Scientist: The site has a single aromatic residue, a phenylalanine in a loop of a bacterial blue (type 1) copper domain-containing protein. Our minibinder has 64 residues.

The target is MNSRSRRNLFAAVAGLALLTVGCGGAPNAATITLTDFKITSGLAQVRAGQPVTLTIVNGGRVDHNLKLDPVATDAALPETLKPGERTTVTLSFKASGTFGYACTLPGHAPAGMTGTVTVVS

The starting binder is MSERLKEMSDEEVFRWFKELVERYRPHLSERGRRMFESFLEHMSPEEINEQAEVFYEIFIEELQ

The two are predicted to dock like this:
């Protein structure tokens, strides 16, 4: 089966490639959810210089924040989001690379509240 | 449990929490061990006491 349908379904392979492309761009909006003690991000890849609107939500039971690597972006984010709070910011990333983000409240990053964003040219 | 925690000083809560984690470490998930060891290493007694009830709830959730 898997070798037989290669041609018919996979013209689908070419079709899948077409399905993976938005019209030349990374997403311009994403949500990042902070929980106890995890960051779930819809912001996996972005294009340098392209504005992105981030919604950052504290879905946890304790205070959290999100700090982006200042080398990657100059946006200001709130020092703290209380449980249930959210903020929306529009920002852009300056150059291509892989950049970290974390919750900077004491103990939270080592507890697992870290991640990365890939910025492409 | 919240009634006992409210009567404890910051230092008493820290010590109680440290002993709790040490005693039950073999029964915590890997995630639980990482979280609570990080809190004991990086948070002050005051910071732990401010969150003590929530941390205890999460601790119970991470027991195997």
């Amino acid at each position: 089966m898997n070798s037989r349908s290669r041609r018919n379904l996979f013209a689908a392979v070419a079709g899948l490639a077409l399905l993976t492309v938005g019209c030349g761009g990374a997403p311009n909006a994403a949500t990042i959810t902070l929980t106890d003690f995890k960051i779930t991000s819809g912001l996996a890849q972005v294009r340098a210089g392209q504005p992105v609107t981030l919604t950052i939500v504290n879905g946890g039971r304790v205070d959290h924040n999100l700090k982006l690597d200042p080398v990657a972006t100059d946006a200001a984010l709130p020092e703290t989001l209380k449980p249930g709070e959210r903020t929306t910011v529009t920002l852009s990333f300056k150059a291509s690379g892989t950049f970290g983000y974390a919750c900077t409240l004491p103990g939270h990053a080592p507890a697992g509240m870290t991640g990365t964003v890939t910025v492409v040219s | 449990m919240s009634e006992r925690l409210k009567e404890m000083s910051d230092e008493e809560v820290f010590r109680w929490f440290k002993e709790l984690v040490e005693r039950y470490r073999p029964h915590l998930s890997e995630r639980g061990r990482r979280m609570f060891e990080s809190f004991l290493e990086h948070m002050s007694p005051e910071e732990i006491n401010e969150q003590a009830e929530v941390f205890y709830e999460i601790f119970i959730e991470e027991l195997q």

How do they meet?

Colleague: Every structure here, and every gain, loss or tie, is calculated rather than measured. Binder helix 3 lies against that phenylalanine, F37, and the target's G107, P110 and A111. Helix 4 covers the target's D36, F37, R61 and V62. Each variant carries mutations in the binder and is compared with the baseline, the best design so far.

Scientist: What does E47Q+I58M+E61Y do?

Colleague: Computed binding goes down. Y61 loses the salt bridge that E61 makes with target R61, and M58 leaves the target's D36 and R61 for F37. Position 47 grazes target P106 either way. The lost charge pair is a plausible cause.

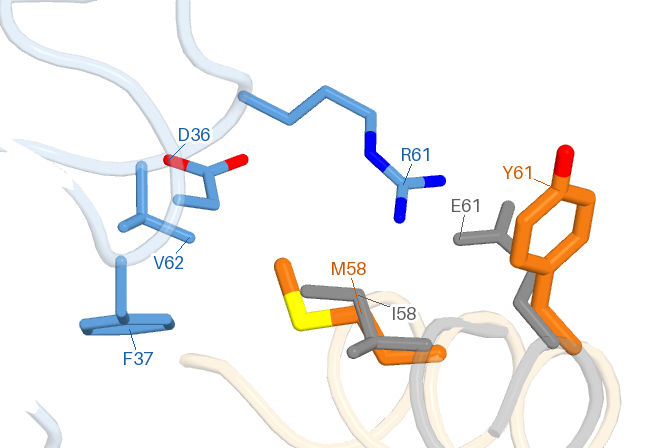
I58M and E61Y near target D36, F37, R61 and V62, with old side chains gray, new ones orange and target residues blue. Here and below, any dashes link polar atoms that lie close in one sampled model; some don't hold up in repeat predictions, and the text doesn't count them.

Scientist: And S38G+E47D+E61M?

Colleague: It is a poorer predicted binder. S38 hydrogen-bonds to the backbone of target G107 and rests on P110 and A111. Glycine does neither, and may also loosen the helix. M61 gives up the salt bridge, D47 makes no lasting contact, and binder R31 loses its hydrogen bond to the target's D36 backbone.

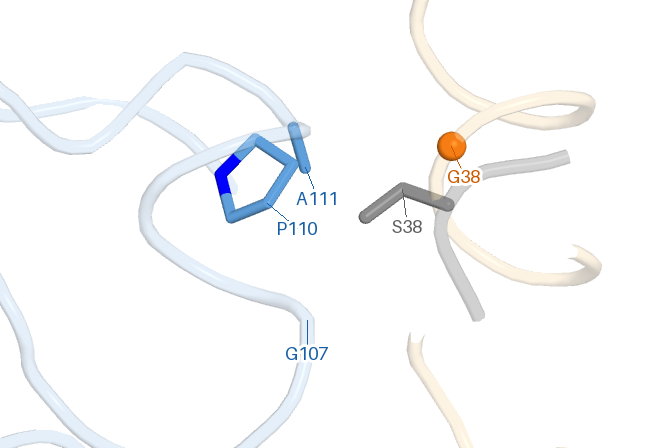
S38G beside target G107, P110 and A111.

Scientist: What about two positive charges, E47K+E57R?

Colleague: The pair is predicted to destabilize the complex. E57 forms a second salt bridge with target R61, so arginine there probably turns attraction into repulsion, although the two side chains still touch. K47 loses the light contact with target P106.

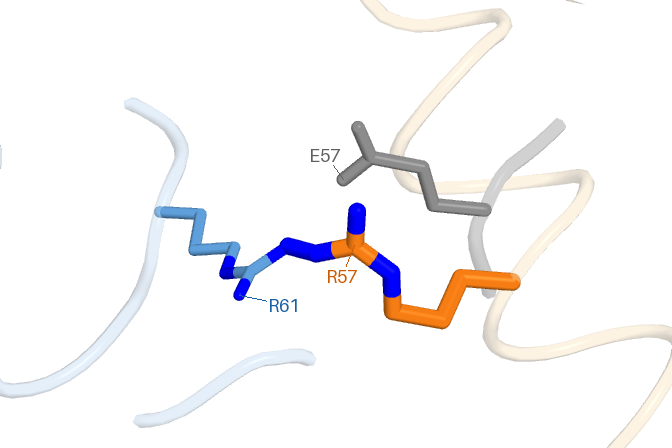
E57R beside target R61.

Scientist: How does R31H+R34E+M43K fare?

Colleague: It is expected to be a much weaker binder. In the baseline, R31 bonds to the target's D36 backbone, R34 leans on A111 and M43 touches P106. The variant has no reliable placement on the target, so the damage can't be traced to one mutation.

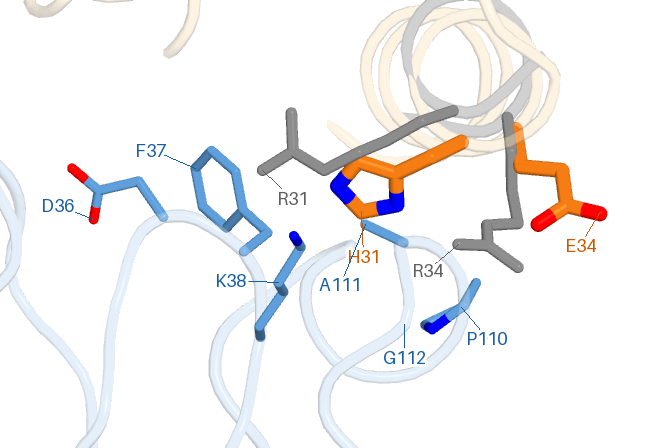
R31H and R34E with target D36, F37, K38, P110, A111 and G112.

Scientist: What happens with M35H+S38A?

Colleague: The change is predicted to be harmless, a rough tie, so the baseline stays. H35 covers the target's F37 and A111 as methionine does. A38 keeps contact with target P110 and A111 but cannot make serine's hydrogen bond to G107, and binder R31's hydrogen bond goes too. Packing may matter more than hydrogen bonding at 38.

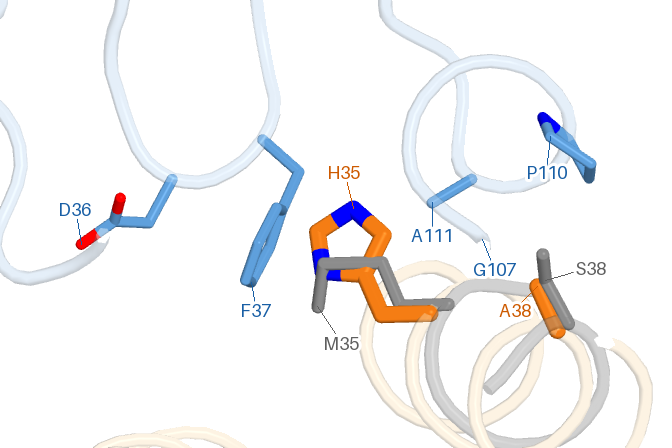
S38A and M35H among target D36, F37, G107, P110 and A111.

Scientist: And S38H+Q51E+E61S?

Colleague: Computed binding goes down sharply, and no dependable arrangement emerges. Histidine may be too bulky where serine fits against target G107, P110 and A111. But the variant also adds a charge where Q51 meets target V62, and removes a partner for R61.

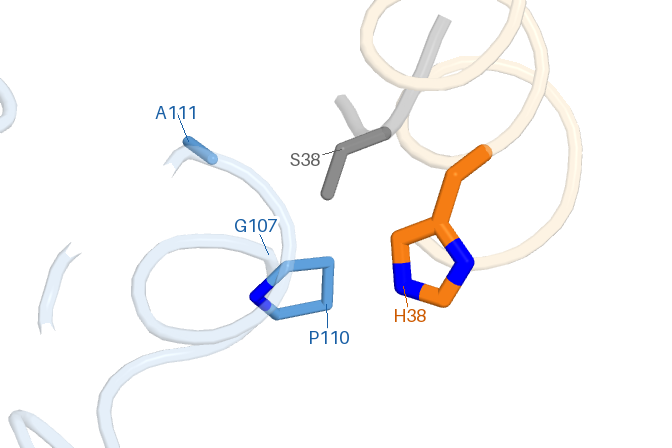
S38H next to target G107, P110 and A111.

Scientist: What comes of M35F+F39Y+E61Q?

Colleague: It is predicted to be very harmful. Binder M35 and F39 both sit on the target's F37 and A111, where a rigid ring at 35 or an added hydroxyl at 39 might not fit. Q61 also lacks the charge to pair with target R61. With the binder's position uncertain, these remain guesses.

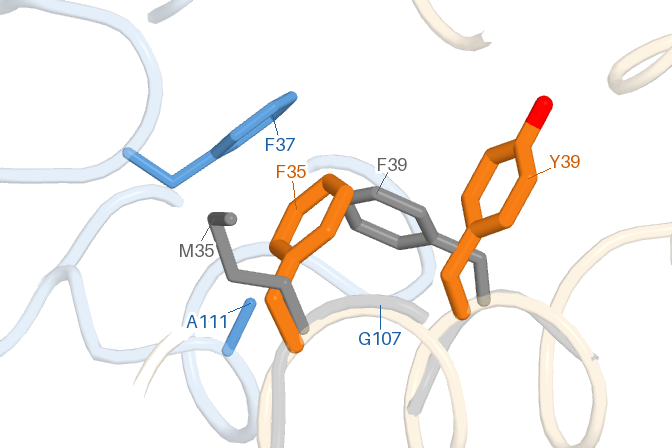
M35F and F39Y near target F37, G107 and A111, with the variant laid onto the earlier design's pose.

Scientist: What about E47Q+Q51D?

Colleague: This is expected to be a much stronger binder, and it becomes the baseline. The contacts hardly explain why. Q47 still brushes target P106, D51 lies on V62 as glutamine does, and binder I58 shifts from target R61 to F37. Moving a negative charge along helix 4 may suit this surface, but neither mutation is tested alone.

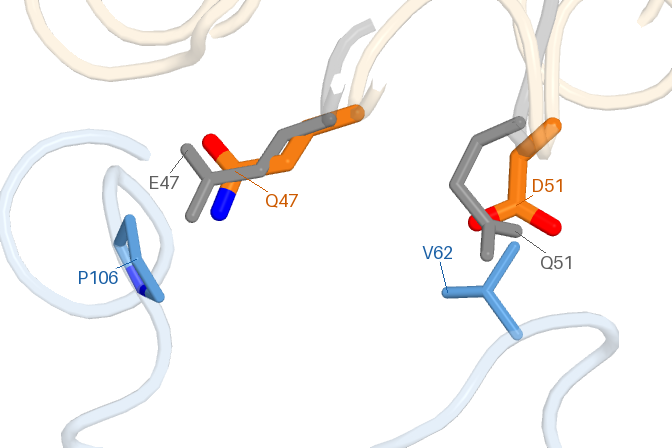
Q51D and E47Q with target V62 and P106.

Scientist: From there, what does W16F+S38A+F55L do?

Colleague: It is predicted to stabilize the complex, so all three carry forward into the new baseline. A38 again keeps the target's P110 and A111 while giving up the bond to G107. L55 takes over the contact with target F37, and position 16, in helix 2, has no steady target contact before or after. Alanine favors helices, which could help, but the credit can't be divided.

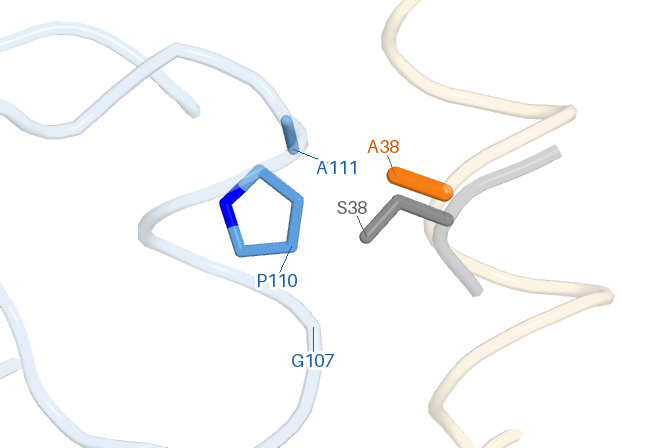
S38A against target G107, P110 and A111.

Scientist: And A38E+F39L+I58V?

Colleague: Computed binding goes down. E38 still touches target P110 and A111, but brings a charge to a nonpolar patch. L39 keeps the target's F37 and A111 and adds G107, while the shorter V58 loses F37 and only skims D36 and R61. Binder R31 loses its hydrogen bond, and R34 and M35 come off target A111, suggesting that helix 3 sits less snugly.

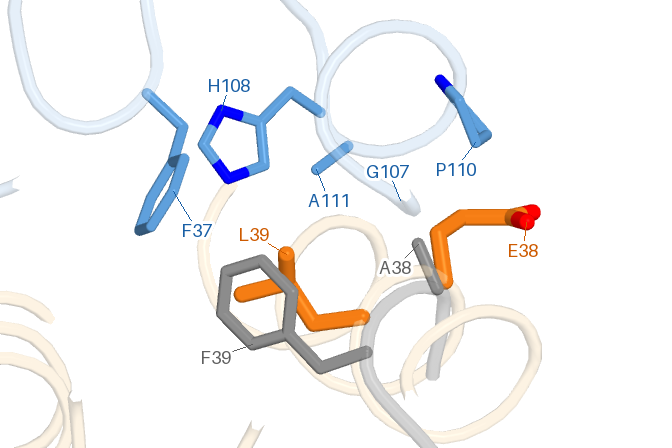
F39L and A38E with target F37, G107, H108, P110 and A111.

Scientist: How does R31S+A38V compare?

Colleague: It is expected to be a weaker binder. The short S31 loses arginine's hydrogen bond to the target's D36 backbone. V38 adds target G107 to alanine's contacts, yet binder R34 and M35 lose A111, and I58 loses F37. The branched valine may be propping the helix away.

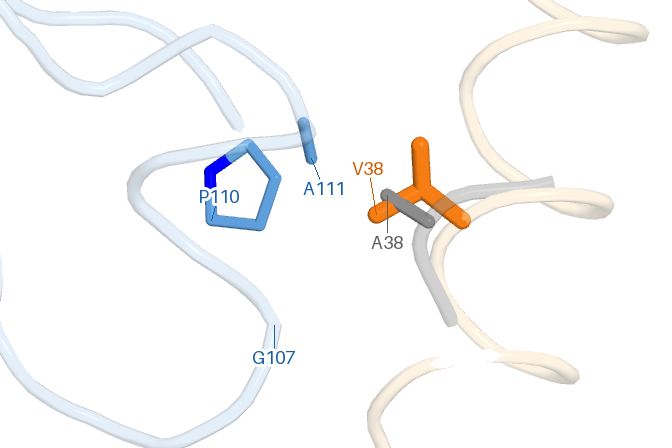
A38V beside target G107, P110 and A111.

Scientist: What about E50A+D51E+E57D?

Colleague: That combination is predicted to be harmful, though the contacts say little about why. Position 50 stays clear of the target, E51 still meets target V62, and D57 keeps the salt bridge to R61. Only binder R34's contact with target A111 disappears. Side-chain length may matter at 51 or 57.

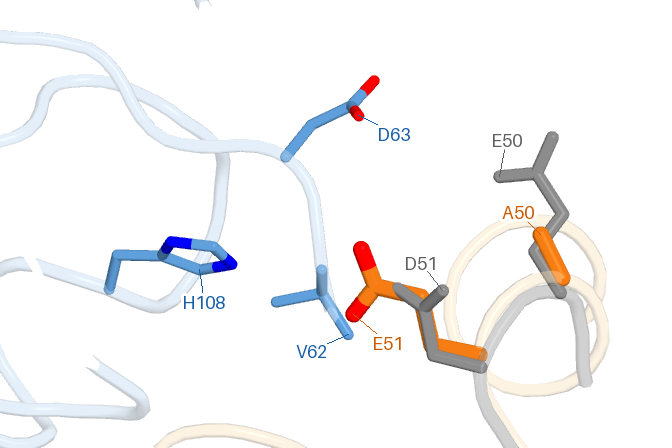
D51E and E50A near target V62, D63 and H108.

Scientist: And R34G+M35F+A38L?

Colleague: It is a far poorer predicted binder, with no trustworthy docked structure. All three original residues touch target A111, with M35 also on F37 and A38 on P110. Glycine removes one of those side chains, while phenylalanine and leucine may crowd this close approach.

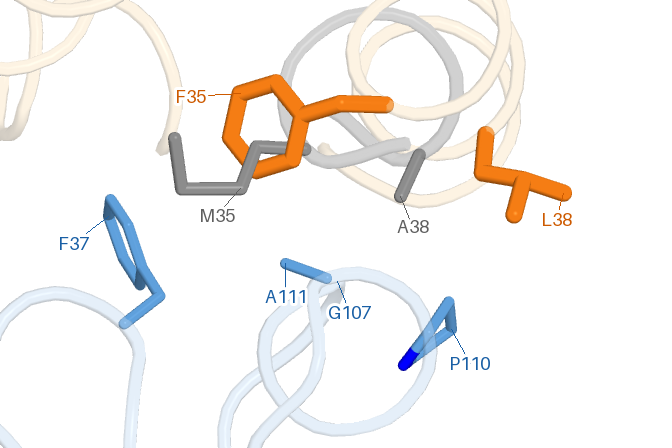
M35F and A38L with target F37, G107, P110 and A111.

Scientist: What does R31E+M35K+F39L do?

Colleague: It is predicted to destabilize the complex. E31 loses the hydrogen bond to the target's D36 backbone and merely grazes target K38. K35 picks up a bond to that backbone and keeps F37, but loses A111. L39 retains both of phenylalanine's partners, while binder R34 and I58 lose target A111 and F37, respectively. The replacement bond apparently doesn't make up for the thinner packing.

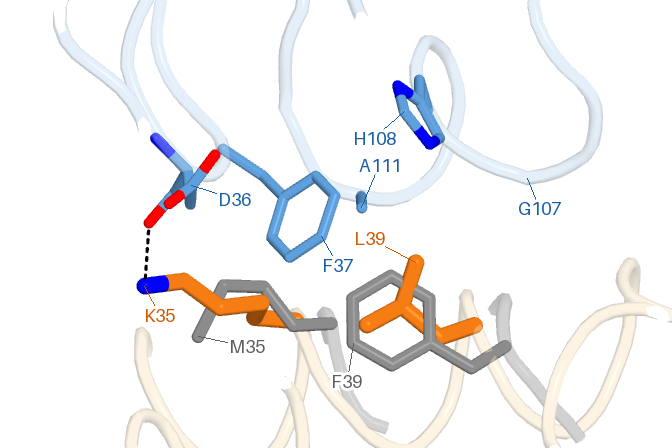
F39L and M35K among target D36, F37, G107, H108 and A111.

Scientist: How about F39Q+D51N?

Colleague: Computed binding goes down steeply. Q39 still reaches target F37 but loses A111, as do binder R34 and M35. A polar amide is probably a poor substitute for a ring on this greasy surface. N51 stays on target V62, though losing the charge could contribute.

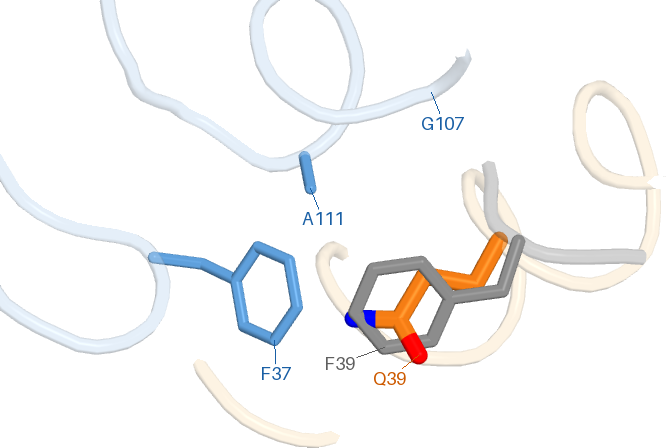
F39Q near target F37, G107 and A111.

Scientist: And A38P+F39Y?

Colleague: It is expected to be a far weaker binder, and its placement is unresolved. Proline probably distorts helix 3 just where alanine meets target P110 and A111. Tyrosine again adds a hydroxyl to the ring that covers target F37, but its own effect can't be separated.

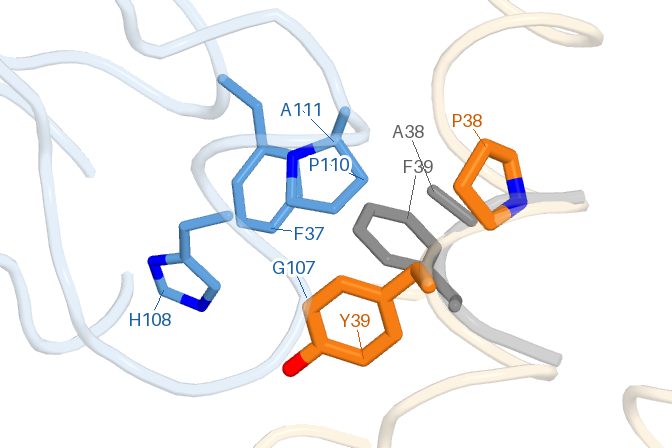
F39Y and A38P with target F37, G107, H108, P110 and A111.

Scientist: What happens with F39L+Q47K+L55F?

Colleague: It is a poorer predicted binder. L39 holds target F37 but loses A111, K47 loses glutamine's contact with P106, and F55 touches F37 as leucine does. Binder R34 and M35 also leave target A111, and I58 leaves F37. Every variant with leucine at 39 loses some neighboring contacts, hinting that the ring helps seat helix 3.

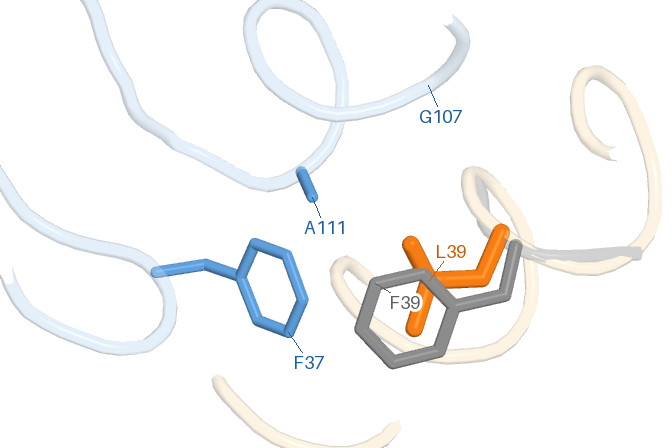
F39L beside target F37, G107 and A111, with the old binder laid onto the new pose.

Scientist: Which design comes out best overall?

Colleague: The one carrying W16F+S38A+E47Q+Q51D+F55L. It is expected to be a much stronger binder than the start, and its interface is predicted with confidence.

Its sequence is MSERLKEMSDEEVFRFFKELVERYRPHLSERGRRMFEAFLEHMSPEQINEDAEVLYEIFIEELQ

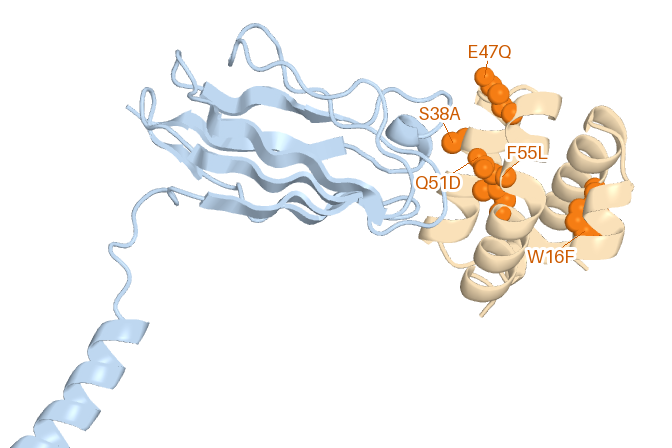
The final complex, with the target pale blue, the binder pale orange and side chains that differ from the start as orange spheres.

Scientist: So what does this target want from a binder?

Colleague: The predictions favor a nonpolar cover for target F37, made by binder M35, F39, L55 and I58. A small residue, alanine or serine, suits position 38 against target P110 and A111, flanked by binder R34 and H42. Binder R31 offers a long hydrogen-bond donor to the target's D36 backbone. On helix 4, the favored pattern is Q47 by target P106, D51 and V54 on V62, and glutamates at 57 and 61 paired with target R61.

Since the mutations come in groups, the cautions are inferences too. The predictions argue against glycine, proline, bulk or charge at binder position 38, phenylalanine at 35, replacing the ring at 39 or making it polar, and removing or reversing the negative charges that face target R61.